User: What surface does this minibinder cover on RimM, the ribosome maturation factor from Blochmanniella floridana?

Target: MKVIVINSTPINPIVIGRIKGAYGILGWVKILSFTEKIEDIFVYNPWFIFFRSKWKVIKLEYWRLMNNKNYIVKFFNVSDRNHAMALSQHNLVVESIQFPKLYNKDEYYWKDIIGCKIMTINGKCLGRVISIIDTKAHDILVVRSEEYGFTKYVDCLIPFILKKIIKDVDLIKNIVVVDWEIYKF

Starting binder: DPDFELVMRIARNQREFATRAYERAVARGDEARARELGGGGILQTLLDYTQFFVDAFRERDRARREEAQ

This is the structural model for those sequences.
Amino acid sequence: MKVIVINSTPINPIVIGRIKGAYGILGWVKILSFTEKIEDIFVYNPWFIFFRSKWKVIKLEYWRLMNNKNYIVKFFNVSDRNHAMALSQHNLVVESIQFPKLYNKDEYYWKDIIGCKIMTINGKCLGRVISIIDTKAHDILVVRSEEYGFTKYVDCLIPFILKKIIKDVDLIKNIVVVDWEIYKF
Amino acid sequence: DPDFELVMRIARNQREFATRAYERAVARGDEARARELGGGGILQTLLDYTQFFVDAFRERDRARREEAQ
Repeated sequence: MKVIVINSTPINPIVIGRIKGAYGILGWVKILSFTEKIEDIFVYNPWFIFFRSKWKVIKLEYWRLMNNKNYIVKFFNVSDRNHAMALSQHNLVVESIQFPKLYNKDEYYWKDIIGCKIMTINGKCLGRVISIIDTKAHDILVVRSEEYGFTKYVDCLIPFILKKIIKDVDLIKNIVVVDWEIYKF
Repeated sequence: DPDFELVMRIARNQREFATRAYERAVARGDEARARELGGGGILQTLLDYTQFFVDAFRERDRARREEAQ
């Protein structure tokens, strides 16, 4: 069996799925996902397998939904049925540090958003997030700025709706980019 | 509800700011700016988002009642 040889042991491993068996003759395998949403297994990278008493990183090349509950995957360097069969019944594993980050892909902590600078897609600064209001459906950012030529603070409300209004979140630079037309001028 | 009152106050202040800007644009004959601010432009957008916030707090109130039961 050929896998990418990386002498790497996962830190605090978490099982996220299992290889069920070979699919076809070209090295594809069937997998069972243990994630709550079945497709979430594919957002994790890298995957680990404990094979022949050694931890190995196993690198995905392709995947496809076979039916409503089963996926088939193609790993790099697993090119025939014999190799695929050798992987059968092995657990697919990730490091625990990966788990919270991947589930937070579309979610952000309030503590990380409060204080961020709000920039429009046109490069205008609207101010900084001073608080967040939870309405269950959507969080509402309260953004405070002193506009040029004014001597008092101006507050505005921006719904935290990813993709539609919130275009980018950069927590390293503490900047949130918004498409918010009210301040075109 | 203090969150609702805060949101509605900020929304009202934004509408008042836009209304005054509209009135200044009309007074100086700035027809392009007045069209942008008026009922088919920014003022309408602010009204639409006010309704959006009202709907969001209605959903929050409903969810809180269900959790209390």

Reply: It covers strands bearing the target's Ile133, Ile140, Leu157 and Pro159, the loop around Thr135, and the tail from Trp180 to Phe185, mainly using its first and third helices. All structures and changes in binding here come from computation, not measurement.

User: Each round alters the parent, the best binder so far. What comes of Ile10Glu/Phe17Arg/Glu36Tyr? Ile10 rests on the target's Asp155, Cys156 and Leu157, while Phe17 grazes Glu147 and Glu36 grazes Lys184.

Reply: Predicted affinity falls sharply, and no reliable pose emerges. A carboxylate beside the target's Asp155 and Leu157 could be costly, but the replacements cannot be judged separately.

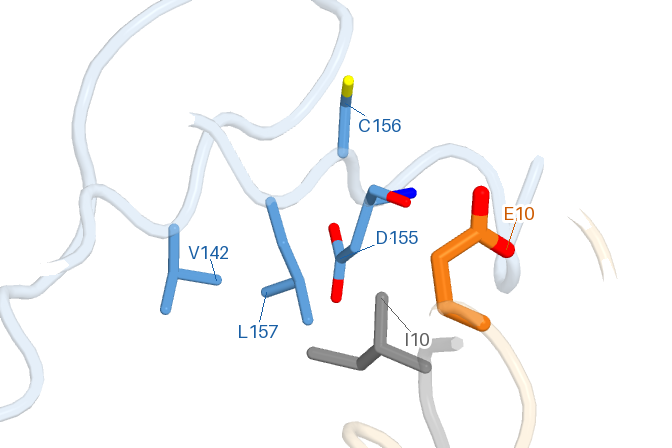
Ile10Glu near Asp155, Cys156 and Leu157, with the old side chain gray, the new one orange and target residues blue. Dashes in these pictures mark polar contacts in a single prediction; the description keeps to bonds found in a majority of the models.

User: What about Arg33Lys, in the second helix? Arg33 just brushes the target's Phe185.

Reply: Predicted binding is essentially unchanged, so the parent stays. Lysine keeps the charge but finds no lasting partner, and the binder's Gln14 leaves Cys156. Neither contact seems important here.

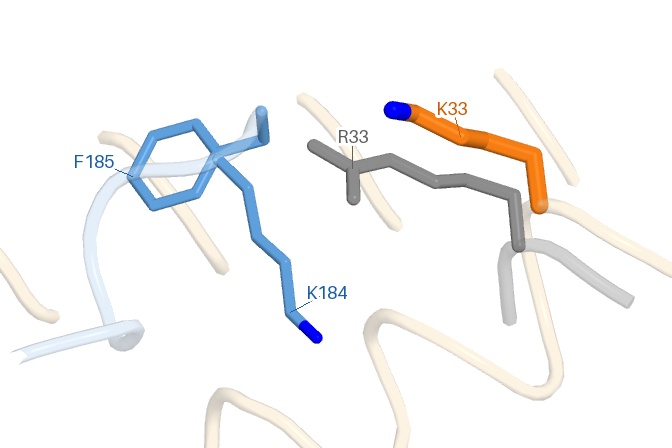
Arg33Lys beside the target's Lys184 and Phe185.

User: And Ala56Leu, in the third helix, where alanine touches the target's Thr135?

Reply: Predicted affinity rises, making this the parent. Leucine keeps Thr135 and reaches His138 and Ile140, although the binder's Phe52 loses His138. The larger nonpolar side chain probably fills space that alanine leaves empty.

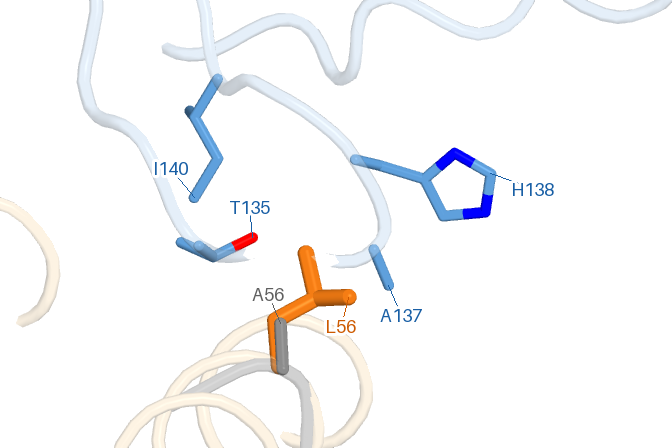
Ala56Leu among the target's Thr135, Ala137, His138 and Ile140.

User: How does Tyr49Arg fare? In this parent, Tyr49 lies against the target's Trp180.

Reply: Predicted binding is improved, and Arg49 is carried forward. It still meets Trp180 and adds a hydrogen bond to the Glu181 backbone, plausibly because its long chain ends in hydrogen-bond donors. The binder's Ile42, Thr45 and Leu46 gain Tyr183, which may also help, while Leu46 leaves Ile182 and Arg60 loses its backbone bond to Asp134.

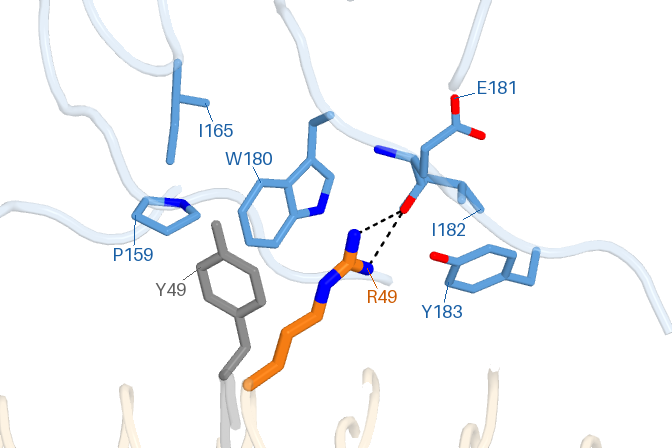
Tyr49Arg with the target's Trp180, Glu181, Ile182 and Tyr183.

User: What does Gly39Pro do, at a loop position with no stable target contact?

Reply: It leaves predicted affinity about level and is not kept. Proline stays off the target too, and the loop apparently tolerates its rigidity.

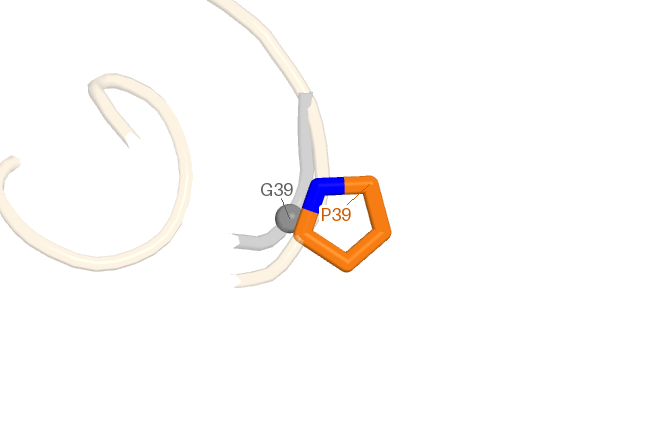
Gly39Pro, with no target residue near enough to draw.

User: Consider Arg33Asn/Leu37Ala/Phe57Trp. Arg33 now hydrogen-bonds to the target's Lys184 backbone, Leu37 touches Phe185, and Phe57 covers Ile133 and Thr135.

Reply: Predicted binding is greatly reduced, leaving no dependable pose. Shortening two side chains may loosen the tail while tryptophan crowds the opposite end, but their shares are unknown.

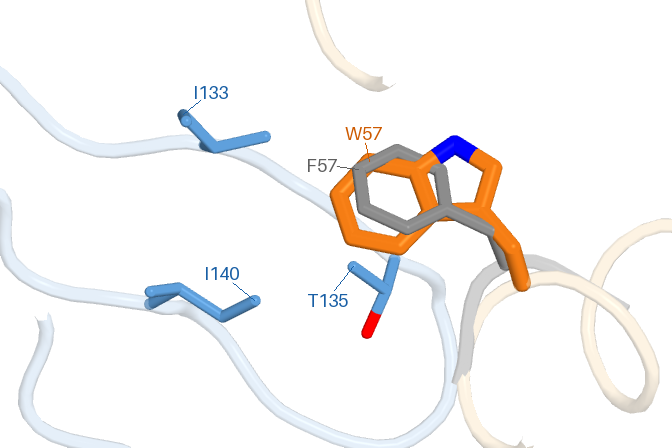
Phe57Trp near the target's Ile133, Thr135 and Ile140.

User: And Phe17Gly/Arg49Gln/Arg60Trp? Phe17 now leans on the target's Phe185, Arg49 holds Trp180 and Glu181, and Arg60 touches Thr135.

Reply: Predicted affinity falls steeply. Gln49 preserves arginine's contacts and Trp60 adds Lys136, but Gly17 hardly reaches Phe185. The binder's Leu46 gains Phe185 and Phe53 gains Trp180, while Leu56 loses Thr135 and Phe57 loses Ile133. Glycine may destabilize the first helix, though no cause is isolated.

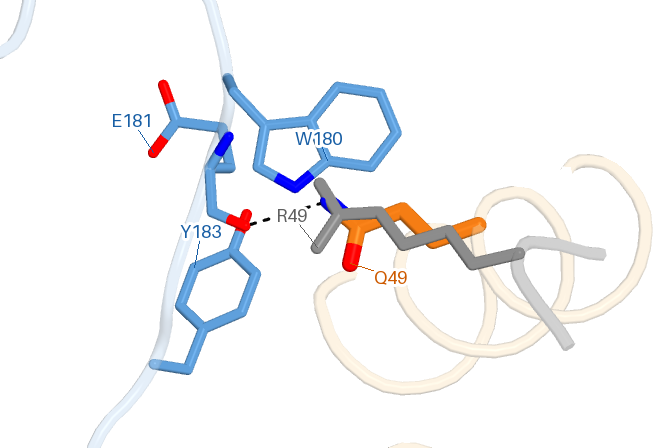
Arg49Gln beside the target's Trp180, Glu181 and Tyr183.

User: What happens with Arg15Leu/Phe17Met/Gly39Pro? Of those residues, only Phe17 steadily touches the target, at Phe185.

Reply: Predicted binding is improved, and all three enter the parent. Met17 keeps Phe185, while Leu15 and Pro39 remain off the target, so the contacts don't explain the gain. Proline alone was neutral, which suggests a role for methionine or leucine without separating them.

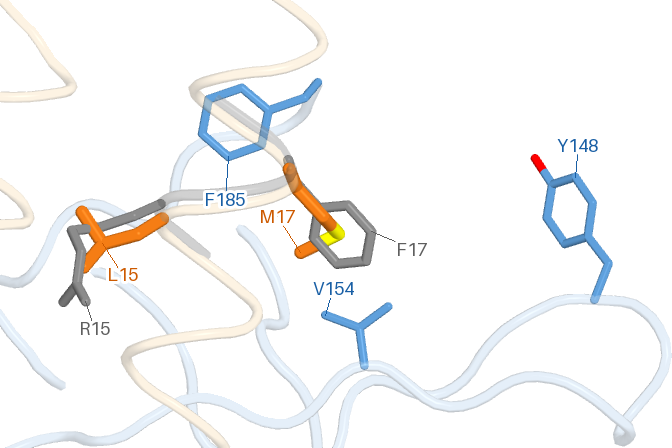
Phe17Met and Arg15Leu, with the target's Tyr148, Val154 and Phe185.

User: What about Ala11Val, where alanine skims the target's Leu157?

Reply: Predicted affinity holds roughly steady, and the parent stands. Valine also only skims Leu157, so its extra bulk seems to go unused.

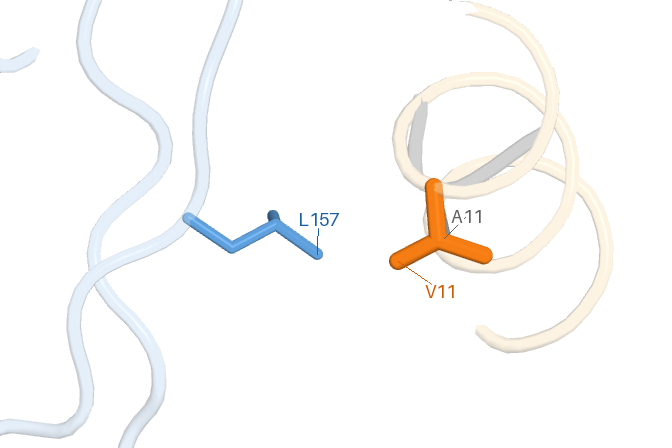
Ala11Val near the target's Leu157.

User: And Phe57Trp alone, replacing the ring over the target's Ile133 and Thr135?

Reply: There is a large fall in predicted affinity. Tryptophan keeps those contacts and adds Ile140, but the binder's Leu56 loses His138. The bigger ring probably disturbs its neighbour's fit: touching more residues need not mean fitting better.

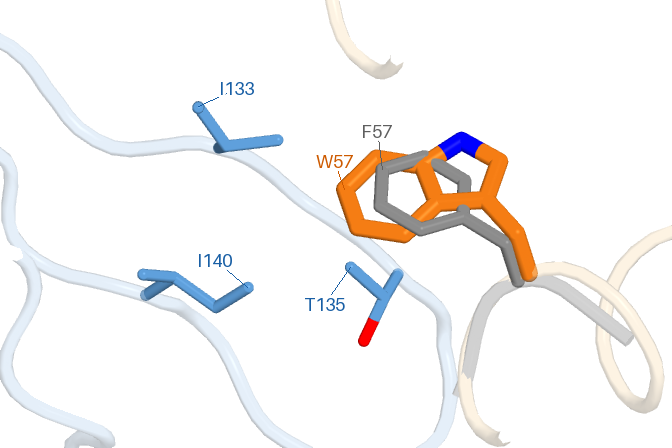
Phe57Trp with the target's Ile133, Thr135 and Ile140, the two binders overlaid.

User: How does Leu56Val do? Leu56 spans the target's Thr135, His138 and Ile140.

Reply: Predicted binding is reduced. Valine retains only Thr135, although the binder's Arg60 regains its backbone bond to Asp134. Like alanine, it appears too short for this space.

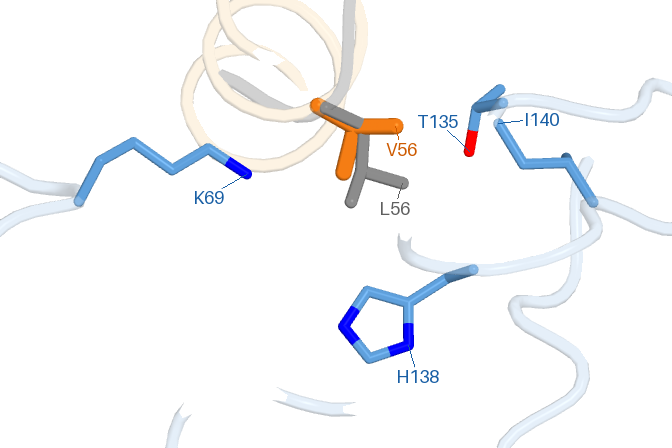
Leu56Val with the target's Thr135, His138 and Ile140, the two binders overlaid.

User: Take Ile42Asp/Phe57His/Arg60Trp. Ile42 meets the target's Tyr183 and Phe185, Phe57 meets Ile133 and Thr135, and Arg60 meets Thr135.

Reply: Predicted affinity falls a long way, and the binder cannot be placed with confidence. Aspartate and histidine bring polar groups to largely nonpolar contacts, a plausible cost, though Trp60 may contribute.

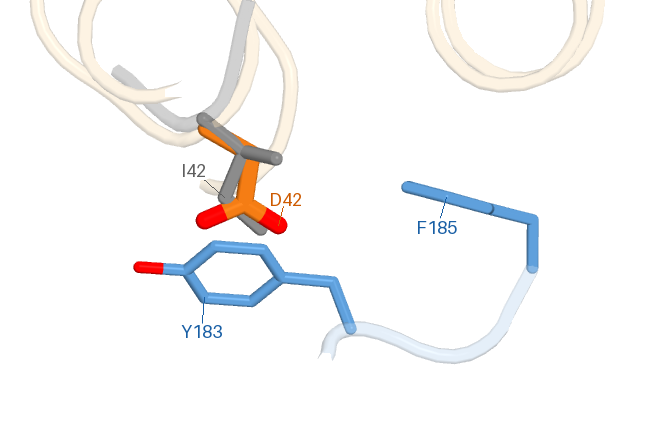
Ile42Asp by the target's Tyr183 and Phe185, with the variant laid onto the parent's pose.

User: What of Phe53Leu? Phe53 sits on the target's Ile140, Leu157 and Pro159.

Reply: Predicted binding is about the same, so phenylalanine stays. Leucine keeps Ile140 and Leu157 but misses Pro159, while the binder's Phe57 picks up Ile140, perhaps compensating. An aromatic ring seems optional here.

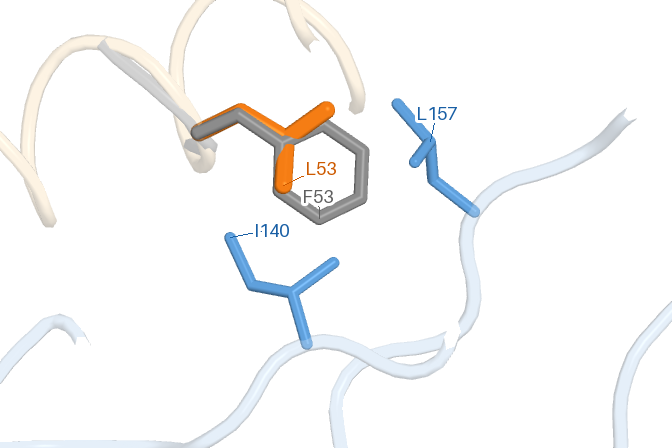
Phe53Leu with the target's Ile140 and Leu157, the two binders overlaid.

User: And Arg49Ile/Phe57Tyr/Glu67Gln? Arg49 engages the target's Trp180 and Glu181, Phe57 covers Ile133 and Thr135, and Glu67 forms a salt bridge with Lys136.

Reply: Predicted binding is heavily reduced. The binder adopts another pose, with Ile49 against Ile140 and neither Tyr57 nor Gln67 steadily touching the target. Removing a hydrogen-bond donor and a charge pair while adding a hydroxyl may jointly undo the original arrangement.

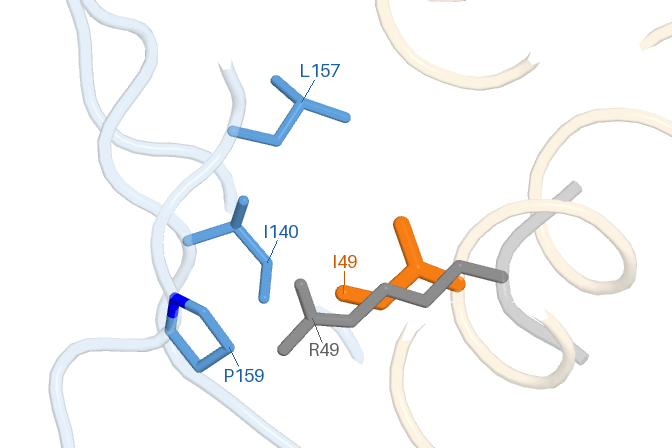
Arg49Ile with the target's Ile140, Leu157 and Pro159, the two binders overlaid.

User: What does Ala18Phe do? Ala18, in the first helix, touches the target's Phe185.

Reply: Predicted affinity falls. The new ring contacts Tyr183, Lys184 and Phe185, but the binder's Leu37 and Ile42 both lose Phe185. It probably intrudes on packing that a small residue allows.

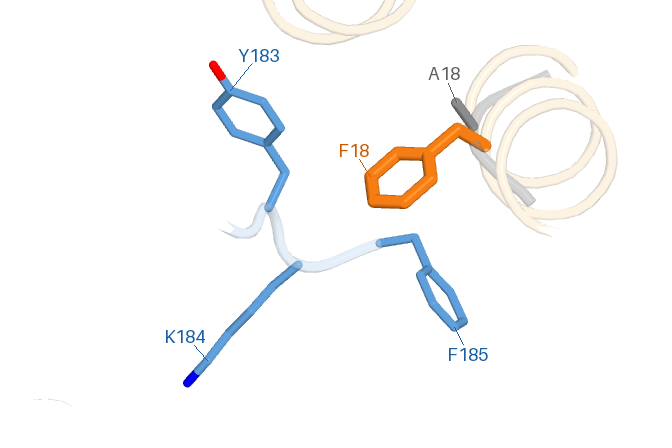
Ala18Phe against the target's Tyr183, Lys184 and Phe185.

User: How about Asp3Met/Ile42Leu/Phe53Ile? Asp3 touches the target's Ile133, Ile42 touches Tyr183 and Phe185, and Phe53 touches Ile140, Leu157 and Pro159.

Reply: Predicted binding is severely reduced, with no trustworthy pose to inspect. All the new residues are nonpolar, so shape may matter at these positions, but no single replacement can be blamed.

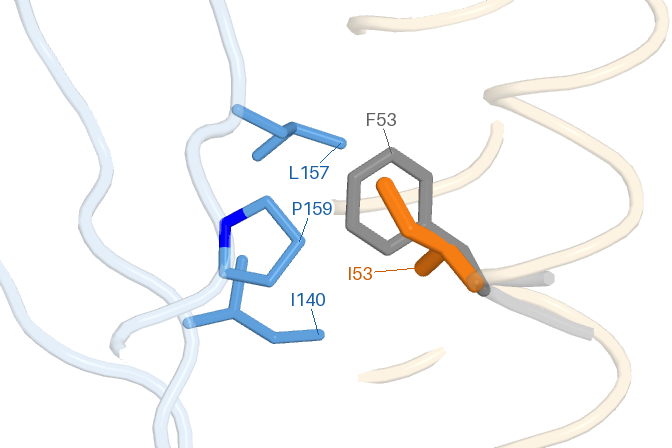
Phe53Ile near the target's Ile140, Leu157 and Pro159.

User: And Leu56His, replacing the leucine against the target's Thr135, His138 and Ile140?

Reply: Predicted affinity falls. Histidine touches Thr135, Ala137 and His138 and hydrogen-bonds to His138, but loses Ile140. That bond apparently cannot replace the nonpolar contact, which alanine and valine also lack.

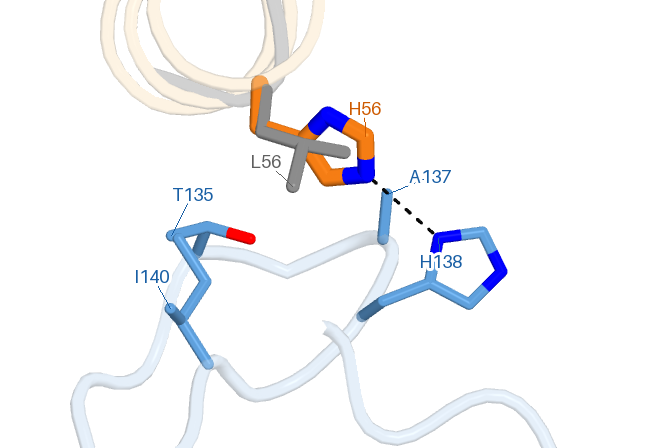
Leu56His among the target's Thr135, Ala137, His138 and Ile140.

User: Which design is best overall?

Reply: The one carrying Arg15Leu/Phe17Met/Gly39Pro/Tyr49Arg/Ala56Leu. Its predicted binding is greatly improved over the start, and its interface is confidently modelled.

Its sequence: DPDFELVMRIARNQLEMATRAYERAVARGDEARARELGPGGILQTLLDRTQFFVDLFRERDRARREEAQ

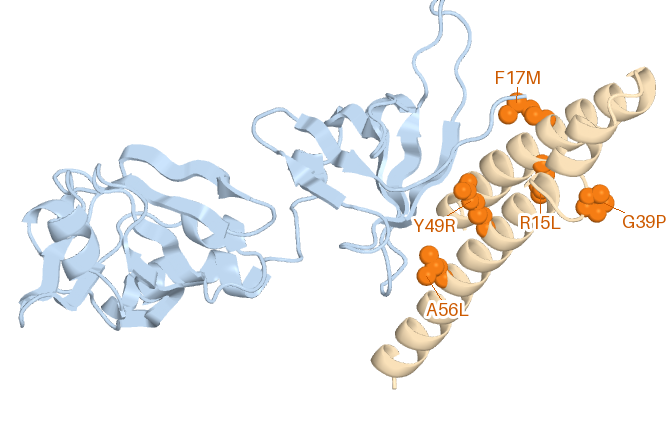
The whole final complex, with the target pale blue, the binder pale orange and side chains that differ from the start as orange spheres.

User: What does this target want from a binder?

Reply: The predictions favor closely fitted nonpolar side chains along the third helix: leucine at 56, reaching the target's His138 and Ile140; phenylalanine at 57, over Ile133 and Thr135; and phenylalanine or leucine at 53, against Ile140 and Leu157. At 49 they favor arginine over tyrosine, lying against Trp180 and bonding to the Glu181 backbone.

In the best model, the binder's Met17, Ala18, Leu37 and Ile42 surround the target's Phe185, Ile10 covers Asp155 through Leu157, and Glu67 pairs with Lys136. Apart from Ala18, these were varied only in combinations, so their individual value is less certain.

The predictions argue against tryptophan at 57, a bulky ring at 18, and short or polar residues at 56. More tentatively, they discourage acidic residues at 10 and 42, and any added contact that displaces a well-fitted neighbour.